Nanobody edits against an archaeal nucleotidyl transferase domain

The surface covered by this nanobody (VHH) comprised a helical face and the neighbouring strand and loops of a polymerase nucleotidyl transferase domain-containing protein from unclassified Euryarchaeota. Nothing was assayed: all structures and effects on binding were model predictions.

Target sequence: MKDLRRIAEDFARRLKAKYGDRIERVVLFGSVARGDHRADSDVDLLVVTEDTSWAFRLRLAEDATECLAREGVYVSAKPVSPEELAGMKGTLFERNVRTEGHVLA

Starting nanobody: QVQLQESGGGLVQAGGSLRLSCKASGITVSIYVMTWYRQAPGKERELVALITPNGKPRTVDSVKGRFTISRDNVQNTVYLEMNNLKPEDTAVYYCNALNPLRSERYWGQGTQVTVSS

Predicted structure:
Amino acid sequence: MKDLRRIAEDFARRLKAKYGDRIERVVLFGSVARGDHRADSDVDLLVVTEDTSWAFRLRLAEDATECLAREGVYVSAKPVSPEELAGMKGTLFERNVRTEGHVLA
Amino acid sequence: QVQLQESGGGLVQAGGSLRLSCKASGITVSIYVMTWYRQAPGKERELVALITPNGKPRTVDSVKGRFTISRDNVQNTVYLEMNNLKPEDTAVYYCNALNPLRSERYWGQGTQVTVSS
């Protein structure tokens, strides 16, 4: 059985190494963060960054594809700015990320 | 609506060859990461090969040199050419389309490959 938590942690480390200070933090959320995932679950990551441009989204998509080729697991890396995240305050999504999320990098 | 239709599976003797096809409708295969997965009885689904939008193929080590993924953009079809088949290649093979920019995935219904010794 694949260790999705380890794969998520490794992916987050690779992102931080590649992009440095562009990334404020990487947060694991969703079923893997809760521990109720299936073996074939995708990994959900929130990438907190000021750079939410389409160019950066394309780079993250390429990183996810490389991880898929390496690990057989799709990591869905969703960039969000600190401002966008602050604007989500009070939503169920923000509450779940804040209470259940795990900062990986 | 999106459909992925696999074909080309069947029963083959060890050492033989098969070519799987994945015909897509509702999407254009050249803008997706197209992947073949397989699932043997009692095992987890595992990636076998993928081809990126820019046409770069990749295969896992266990099938490297034996399986080749390719794409025909005119026919909107992805292929898995499987040579020197072994009993351990017996599985249901699934086609998958992934748009990682939009976190969209689509699955085919699978085609059975059975390799007898």
């Amino acid at each position: 059985m694949k260790d999705l938590r380890r794969i998520a942690e490794d992916f987050a480390r690779r992102l931080k190494a590649k992009y440095g200070d562009r990334i404020e933090r990487v947060v694991l959320f969703g079923s893997v963060a809760r521990g109720d995932h299936r073996a074939d679950s995708d990994v959900d990551l929130l990438v907190v960054t000021e750079d939410t441009s389409w160019a950066f989204r394309l780079r993250l998509a390429e990183d996810a594809t490389e991880c898929l080729a390496r690990e057989g697991v799709y990591v869905s890396a969703k960039p969000v700015s600190p401002e966008e995240l602050a604007g989500m305050k009070g939503t169920l999504f923000e509450r779940n990320v804040r209470t259940e999320g795990h900062v990986l990098a | 609506q999106v459909q992925l239709q696999e074909s080309g599976g069947g029963l083959v003797q060890a050492g033989g060859s098969l070519r799987l096809s994945c015909k897509a409708s509702g999407i254009t295969v050249s803008i997706y990461v197209m992947t073949w997965y397989r699932q043997a009885p009692g095992k987890e689904r595992e990636l076998v090969a993928l081809i990126t939008p820019n046409g770069k193929p990749r295969t896992v080590d266990s099938v490297k040199g034996r399986f080749t993924i390719s794409r025909d953009n005119v026919q909107n079809t992805v292929y898995l050419e499987m040579n020197n088949l072994k009993p351990e290649d017996t599985a249901v093979y699934y086609c998958n389309a992934l748009n990682p920019l939009r976190s969209e995935r689509y699955w085919g219904q699978g085609t059975q490959v059975t390799v007898s010794s």

Numbering runs sequentially along each chain, without an antibody scheme. Every edit was made in the binder, and each variant was built on and compared with the reference, the best design up to that point.

1. Against the starting design, the variant with glutamate in place of Pro100 lost on predicted affinity and was dropped. In CDR3, the proline had packed on target Ala61 and Tyr74, with a backbone hydrogen bond to the tyrosine. Glutamate still packed on both, bonded to Tyr74 and added a salt bridge to target Lys78, but binder Leu101 left Ala61 and binder Ser103 lost its bond to target Ser76. The new charge pair may not have repaid the loss of proline's rigidity.

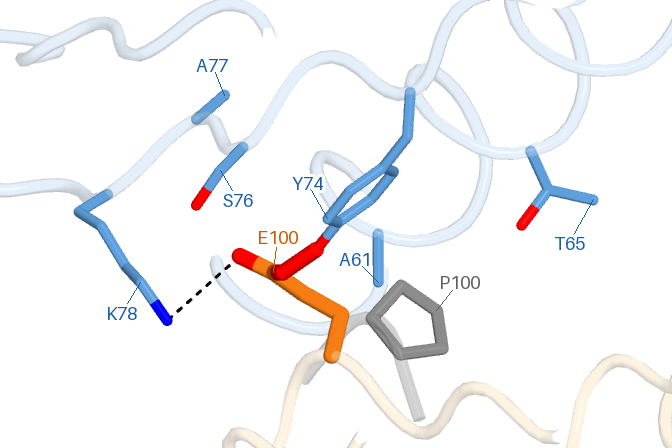
Glutamate in place of Pro100 near target Ala61, Tyr74 and Lys78, with the old side chain gray, the new one orange and target residues blue. Only one of the repeated predictions is pictured each time, with dashes for its possible hydrogen bonds; the text follows the consensus of the predictions, so the two can differ.

2. Glutamate in place of Thr35 appeared to improve predicted binding and gave a new reference. Both side chains at this CDR1 position only grazed target Leu68. Binder Val33 shifted from target Thr65 to Leu68, while framework Glu44 traded its packing for a backbone hydrogen bond to target Ala39, close to the like charge of Asp40. These mixed changes did not clearly explain the gain.

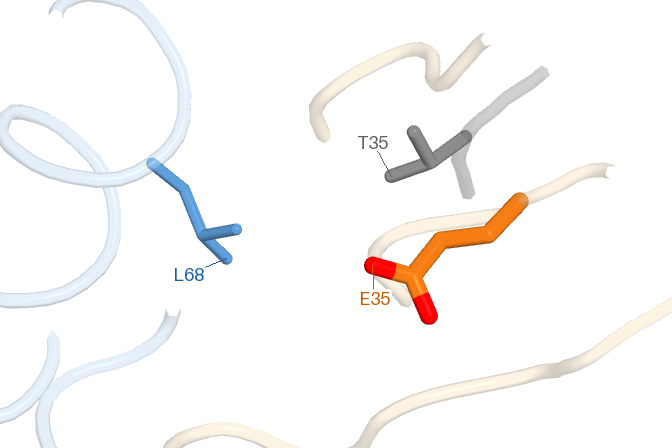
Glutamate in place of Thr35, beside target Leu68.

3. The model suggested that histidine in place of Ser103 left affinity higher than before, and the edit was kept. This CDR3 serine had hydrogen-bonded to target Tyr74 and Ser76 and packed on the tyrosine. Histidine preserved both bonds and packed on target Lys78 instead, while binder Pro100 gained contact with target Ala61. The ring probably suited the strand by adding surface while remaining polar.

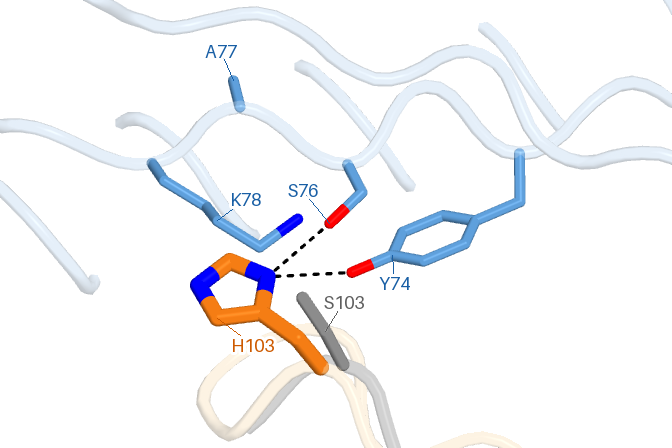
Histidine in place of Ser103, with target Tyr74, Ser76 and Lys78.

4. Valine in place of Glu35, glycine in place of Asn54 and isoleucine in place of Leu101 together improved predicted binding, and all were carried forward. Val35 still only brushed target Leu68, and binder position 54, in CDR2, had no lasting contact either way. In CDR3, Leu101 had lain on target Trp54, Arg57 and Ala61, whereas isoleucine lay on Trp54 and Leu58, a more hydrophobic pairing. Binder Val33 returned to target Thr65, and framework Leu47 picked up Leu68. No single edit could be credited.

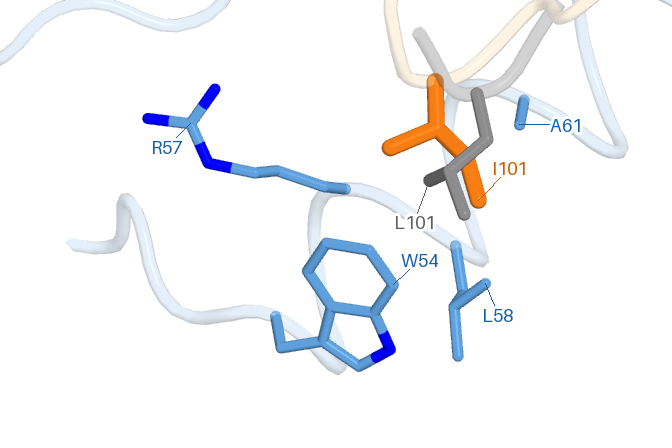
Isoleucine in place of Leu101, with target Trp54, Arg57, Leu58 and Ala61.

5. Valine in place of Ile101, aspartate in place of His103 and tyrosine in place of Arg105 amounted to a predicted regression from the reference, which stayed. Valine kept the packing on target Trp54 and Leu58. Aspartate kept histidine's hydrogen bonds and met target Lys78 through a salt bridge instead of packing. Arg105 had formed a salt bridge with target Asp42 and rested on Tyr74, while tyrosine offered only a hydrogen bond to Asp42. Any of these CDR3 edits could have carried the cost.

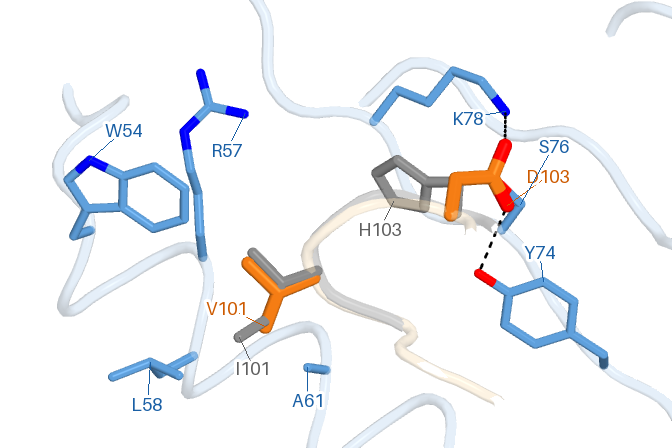
Aspartate in place of His103 and valine in place of Ile101, with target Trp54, Leu58, Tyr74, Ser76 and Lys78.

6. Modelled in complex with the target, the variant with serine in place of Thr52 seemed no different as a binder and was not adopted. The CDR2 threonine had only skimmed target Thr65, and serine made no stable contact. Binder Arg105 also slipped off target Tyr74. The missing methyl group apparently contributed little.

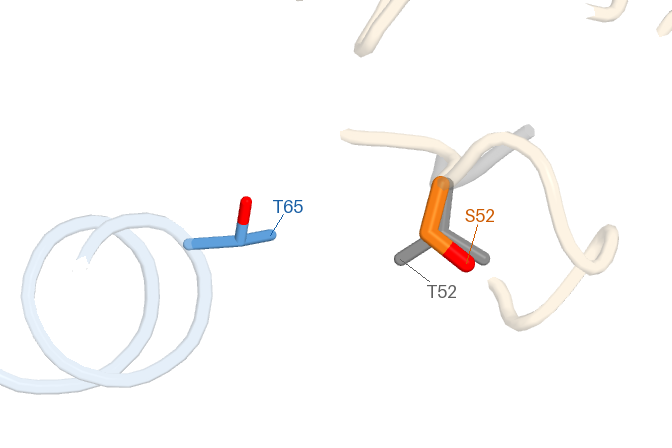
Serine in place of Thr52, near target Thr65.

7. The variant with glutamate in place of Gly54, threonine in place of Pro57 and tyrosine in place of Arg58 tied with the reference on predicted affinity and did not replace it. The first two CDR2 positions stayed clear of the target. At the third, arginine's salt bridge to target Glu66 gave way to a hydrogen bond from tyrosine to the backbone of target Ala69, on which both side chains packed. One polar contact may have compensated for the other.

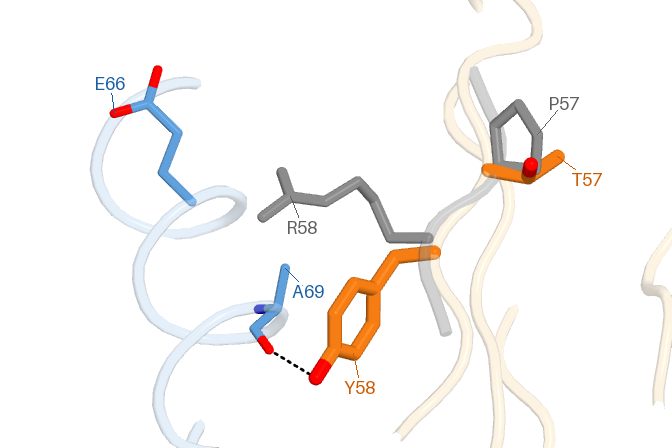
Tyrosine in place of Arg58 and threonine in place of Pro57, with target Glu66 and Ala69.

8. Threonine in place of Leu50 appeared to impair predicted binding and was set aside. The CDR2 leucine had covered target Leu68 and Ala69, but threonine reached only Leu68, and binder Arg58 lost its salt bridge to target Glu66. A shorter, more polar side chain probably covered this hydrophobic stretch of helix less well.

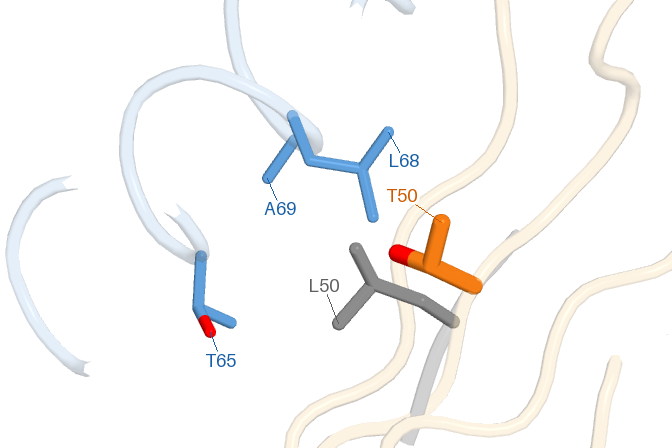
Threonine in place of Leu50, with target Thr65, Leu68 and Ala69.

9. The model suggested that tryptophan in place of His103 left affinity far lower than before, so histidine stayed. Tryptophan packed on target Lys78 and Pro79 but made neither of histidine's hydrogen bonds to target Tyr74 and Ser76. The larger ring was probably unable to sit where it could satisfy those hydroxyl-bearing residues.

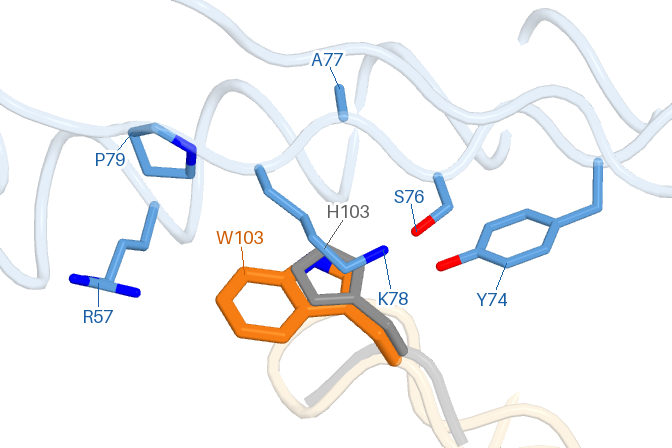
Tryptophan in place of His103, with target Tyr74, Ser76, Lys78 and Pro79.

10. Isoleucine in place of Val33, valine in place of Leu50 and phenylalanine in place of His103 greatly weakened predicted binding, and none was kept. Binder position 33 moved from target Thr65 to Tyr74, and position 50 from target Leu68 and Ala69 to Thr65. Phenylalanine packed on target Tyr74, Ser76 and Lys78, but its ring could not supply histidine's hydrogen bonds. Binder Pro100 also left Tyr74. The interface seemed to have shifted, with no one edit isolated as the cause.

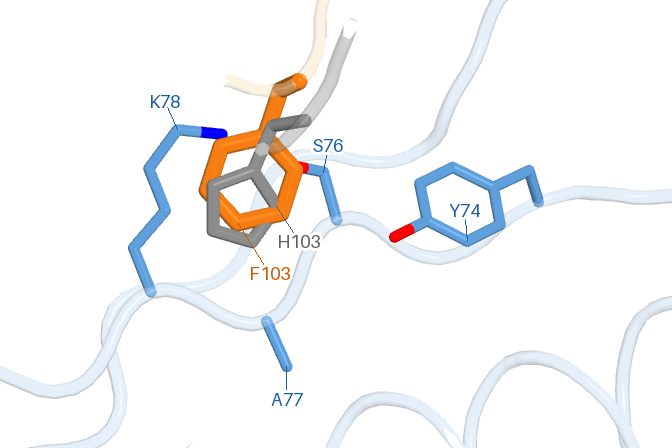
Phenylalanine in place of His103, with target Tyr74, Ser76 and Lys78.

11. Proline in place of Ile101 was a predicted regression from the reference and was discarded. It retained isoleucine's contacts with target Trp54 and Leu58 and added Arg57 and Ala61, yet binder His103 lost its hydrogen bond to target Tyr74. A second proline directly after Pro100 may have constrained the loop enough to outweigh the wider packing.

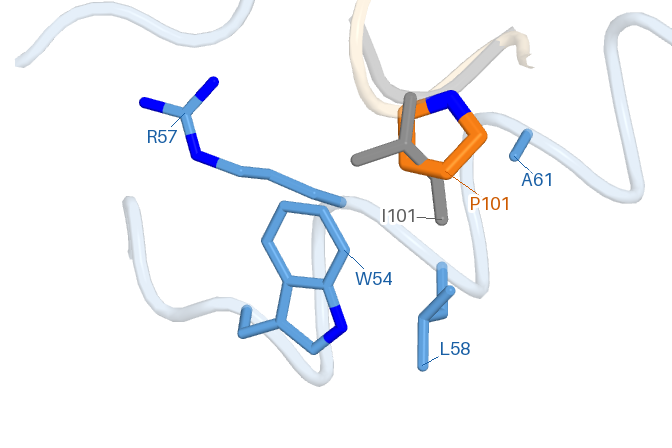
Proline in place of Ile101, with target Trp54, Arg57, Leu58 and Ala61.

12. In the modelled complex, the variant with asparagine in place of Ile101 seemed a much weaker binder, and isoleucine remained. Asparagine still touched target Trp54 but gave up Leu58. An amide is costly to bury without hydrogen-bond partners, which probably made it a poor match for this hydrophobic patch.

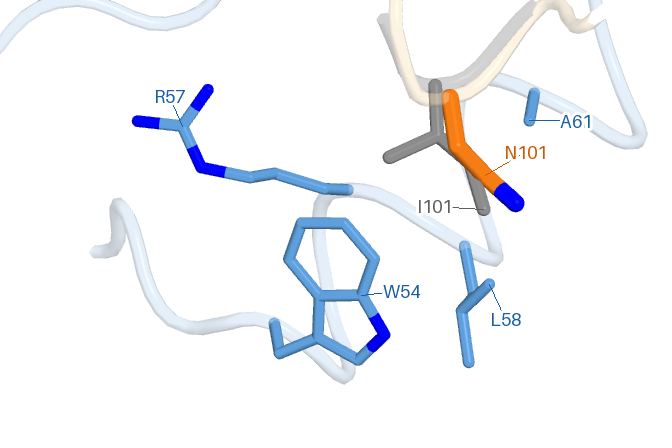
Asparagine in place of Ile101, with target Trp54 and Leu58.

13. Against the reference, the variant with asparagine in place of Gly54 tied on predicted affinity, and glycine stayed. Neither residue made a persistent contact with the target. Since this restored the starting residue, the gain in variant 4 probably came from Val35, Ile101 or both.

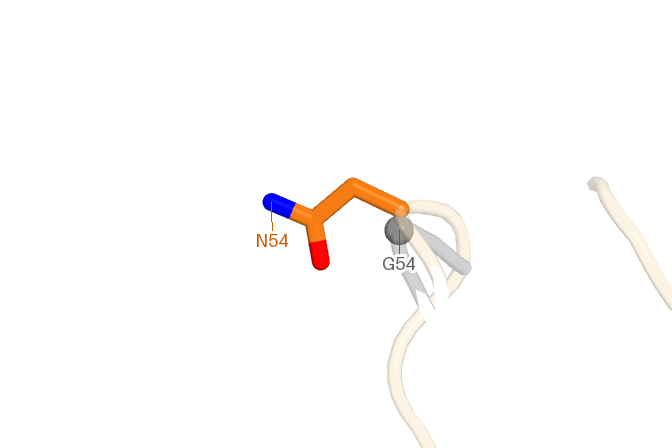
Asparagine in place of Gly54, with no target residue close enough to be drawn.

14. Phenylalanine in place of Leu98 appeared to impair predicted binding severely and was rejected. The CDR3 leucine had packed on target Tyr74, and phenylalanine touched both that residue and target Leu68. No lost contact accounted for the drop, although the rigid ring may have crowded the space between them.

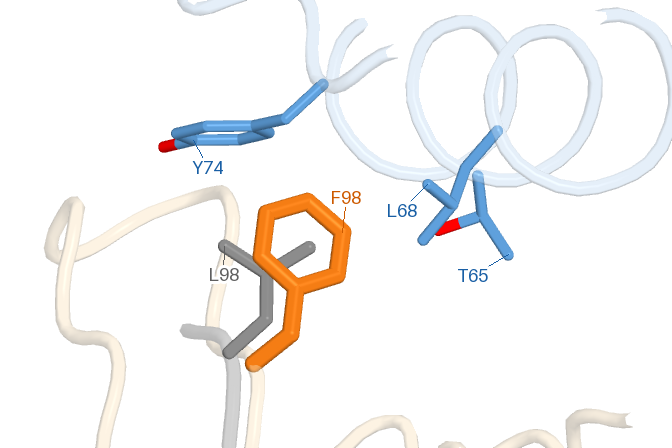
Phenylalanine in place of Leu98, with target Leu68 and Tyr74.

15. The model suggested that threonine in place of Val35, tyrosine in place of Arg58 and serine in place of His103 left affinity much lower than before, so the reference stood. Position 35 still grazed target Leu68, and tyrosine again exchanged the salt bridge to target Glu66 for a backbone bond to Ala69. Serine kept the bonds to target Tyr74 and Ser76 but lost the packing on Lys78. Variant 3 made the serine a plausible contributor, though the edits were not separated here.

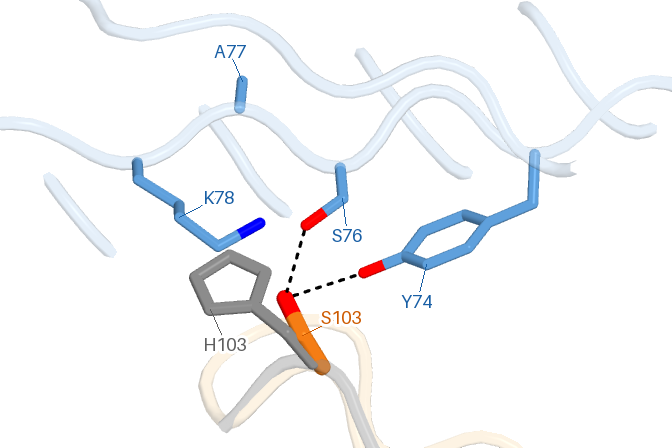
Serine in place of His103, with target Tyr74, Ser76 and Lys78.

16. Threonine in place of Val33 weakened predicted binding and was not retained. The CDR1 valine had packed on target Thr65, which threonine scarcely reached, and binder Arg105 came off target Tyr74. The two side chains are similar in shape, so the exchange of a methyl for a hydroxyl was the likely cost.

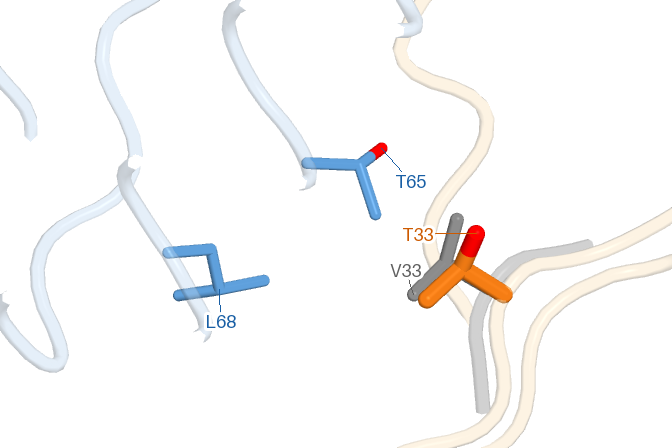
Threonine in place of Val33, with target Thr65 and Leu68.

17. Tryptophan in place of Leu50 was a large predicted regression from the reference and was dropped. It covered target Leu68 and Ala69, as leucine had, and extended to Gly72. However, binder Val33, Glu44 and Leu47 lost their packing on target Thr65, Ala39 and Leu68, respectively. The bulky ring probably displaced its neighbours, and hydrogen bonds gained elsewhere did not compensate.

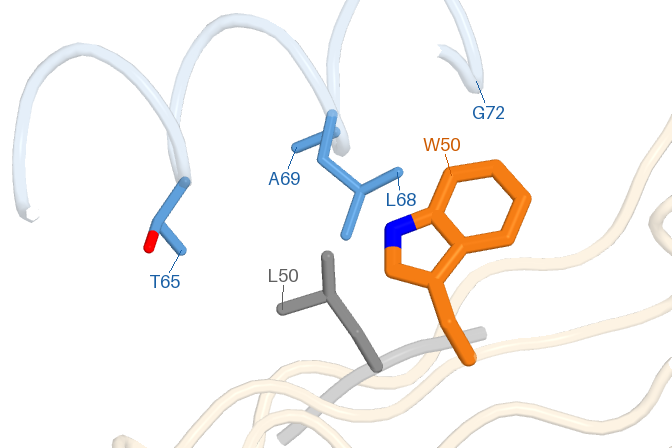
Tryptophan in place of Leu50, with target Leu68, Ala69 and Gly72.

18. As modelled, the variant with glutamine in place of Leu50 seemed a weaker binder, so leucine was kept. Glutamine preserved the packing on target Leu68 and Ala69 and added a hydrogen bond to the Ala69 backbone. That bond may not have paid for stripping water from an amide on a nonpolar surface.

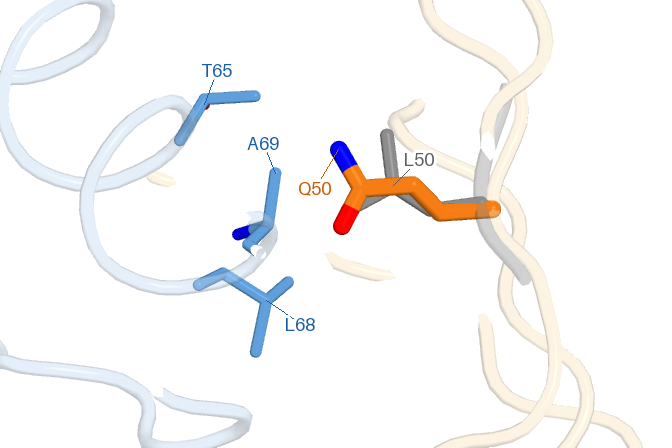
Glutamine in place of Leu50, with target Leu68 and Ala69.

19. The variant with isoleucine in place of Val35, serine in place of Leu98 and tyrosine in place of Arg105 lost heavily to the reference on predicted affinity and was discarded. The model could not place it reliably on the target, so its contacts were unknown. The edits removed two side chains that had packed on target Tyr74, one also forming the salt bridge to Asp42. This may have mattered, but their separate effects were unresolved.

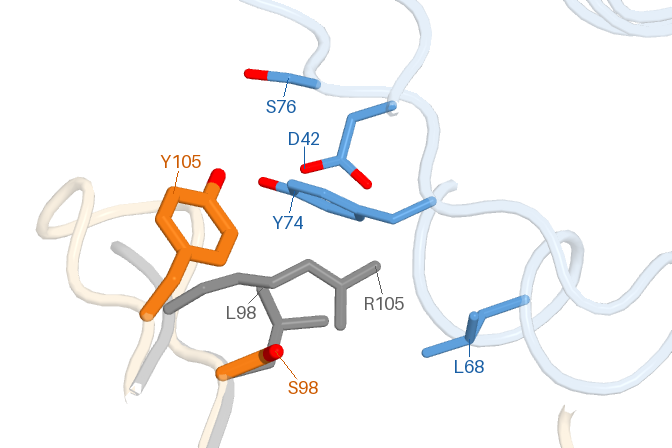
Tyrosine in place of Arg105 and serine in place of Leu98, laid onto the reference pose, with target Asp42, Leu68, Tyr74 and Ser76.

The best design overall was variant 4, which differed from the start by Val35, Gly54, Ile101 and His103. It was predicted to bind far better than the starting nanobody, and its interface was modelled with confidence.

Final sequence: QVQLQESGGGLVQAGGSLRLSCKASGITVSIYVMVWYRQAPGKERELVALITPGGKPRTVDSVKGRFTISRDNVQNTVYLEMNNLKPEDTAVYYCNALNPIRHERYWGQGTQVTVSS

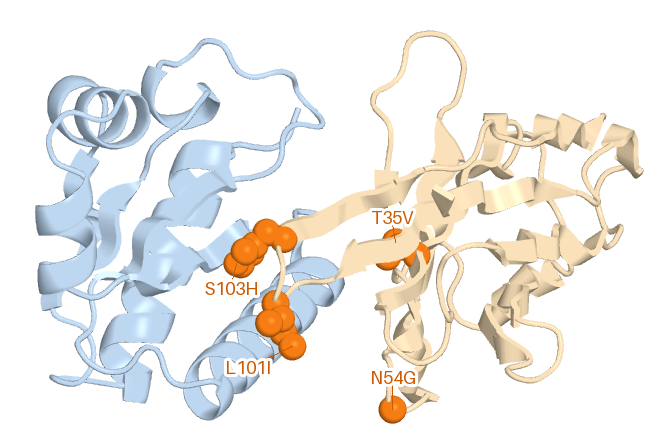
The whole final complex, with the target pale blue, the binder pale orange and side chains that differ from the start as orange spheres.

Along the target's helical face, the predictions favored moderately sized aliphatic side chains: binder Val33 on Thr65, Leu50 on Leu68 and Ala69, and Ile101 on Trp54 and Leu58, supported by framework Leu47 on Leu68 and Gly72. Around target Tyr74, they favored binder Leu98 and Pro100 for packing, and a small polar ring, His103, that bonded to Tyr74 and Ser76 while resting on Lys78. Binder Arg105 and Arg58 paired with target Asp42 and Glu66, though neither was edited alone. Binder positions 52 and 54 tolerated the changes tried. The predictions argued against polar side chains at binder positions 33, 50 and 101, glutamate at 100, proline at 101, and bulky aromatics at 50, 98 and 103, even where these added contacts.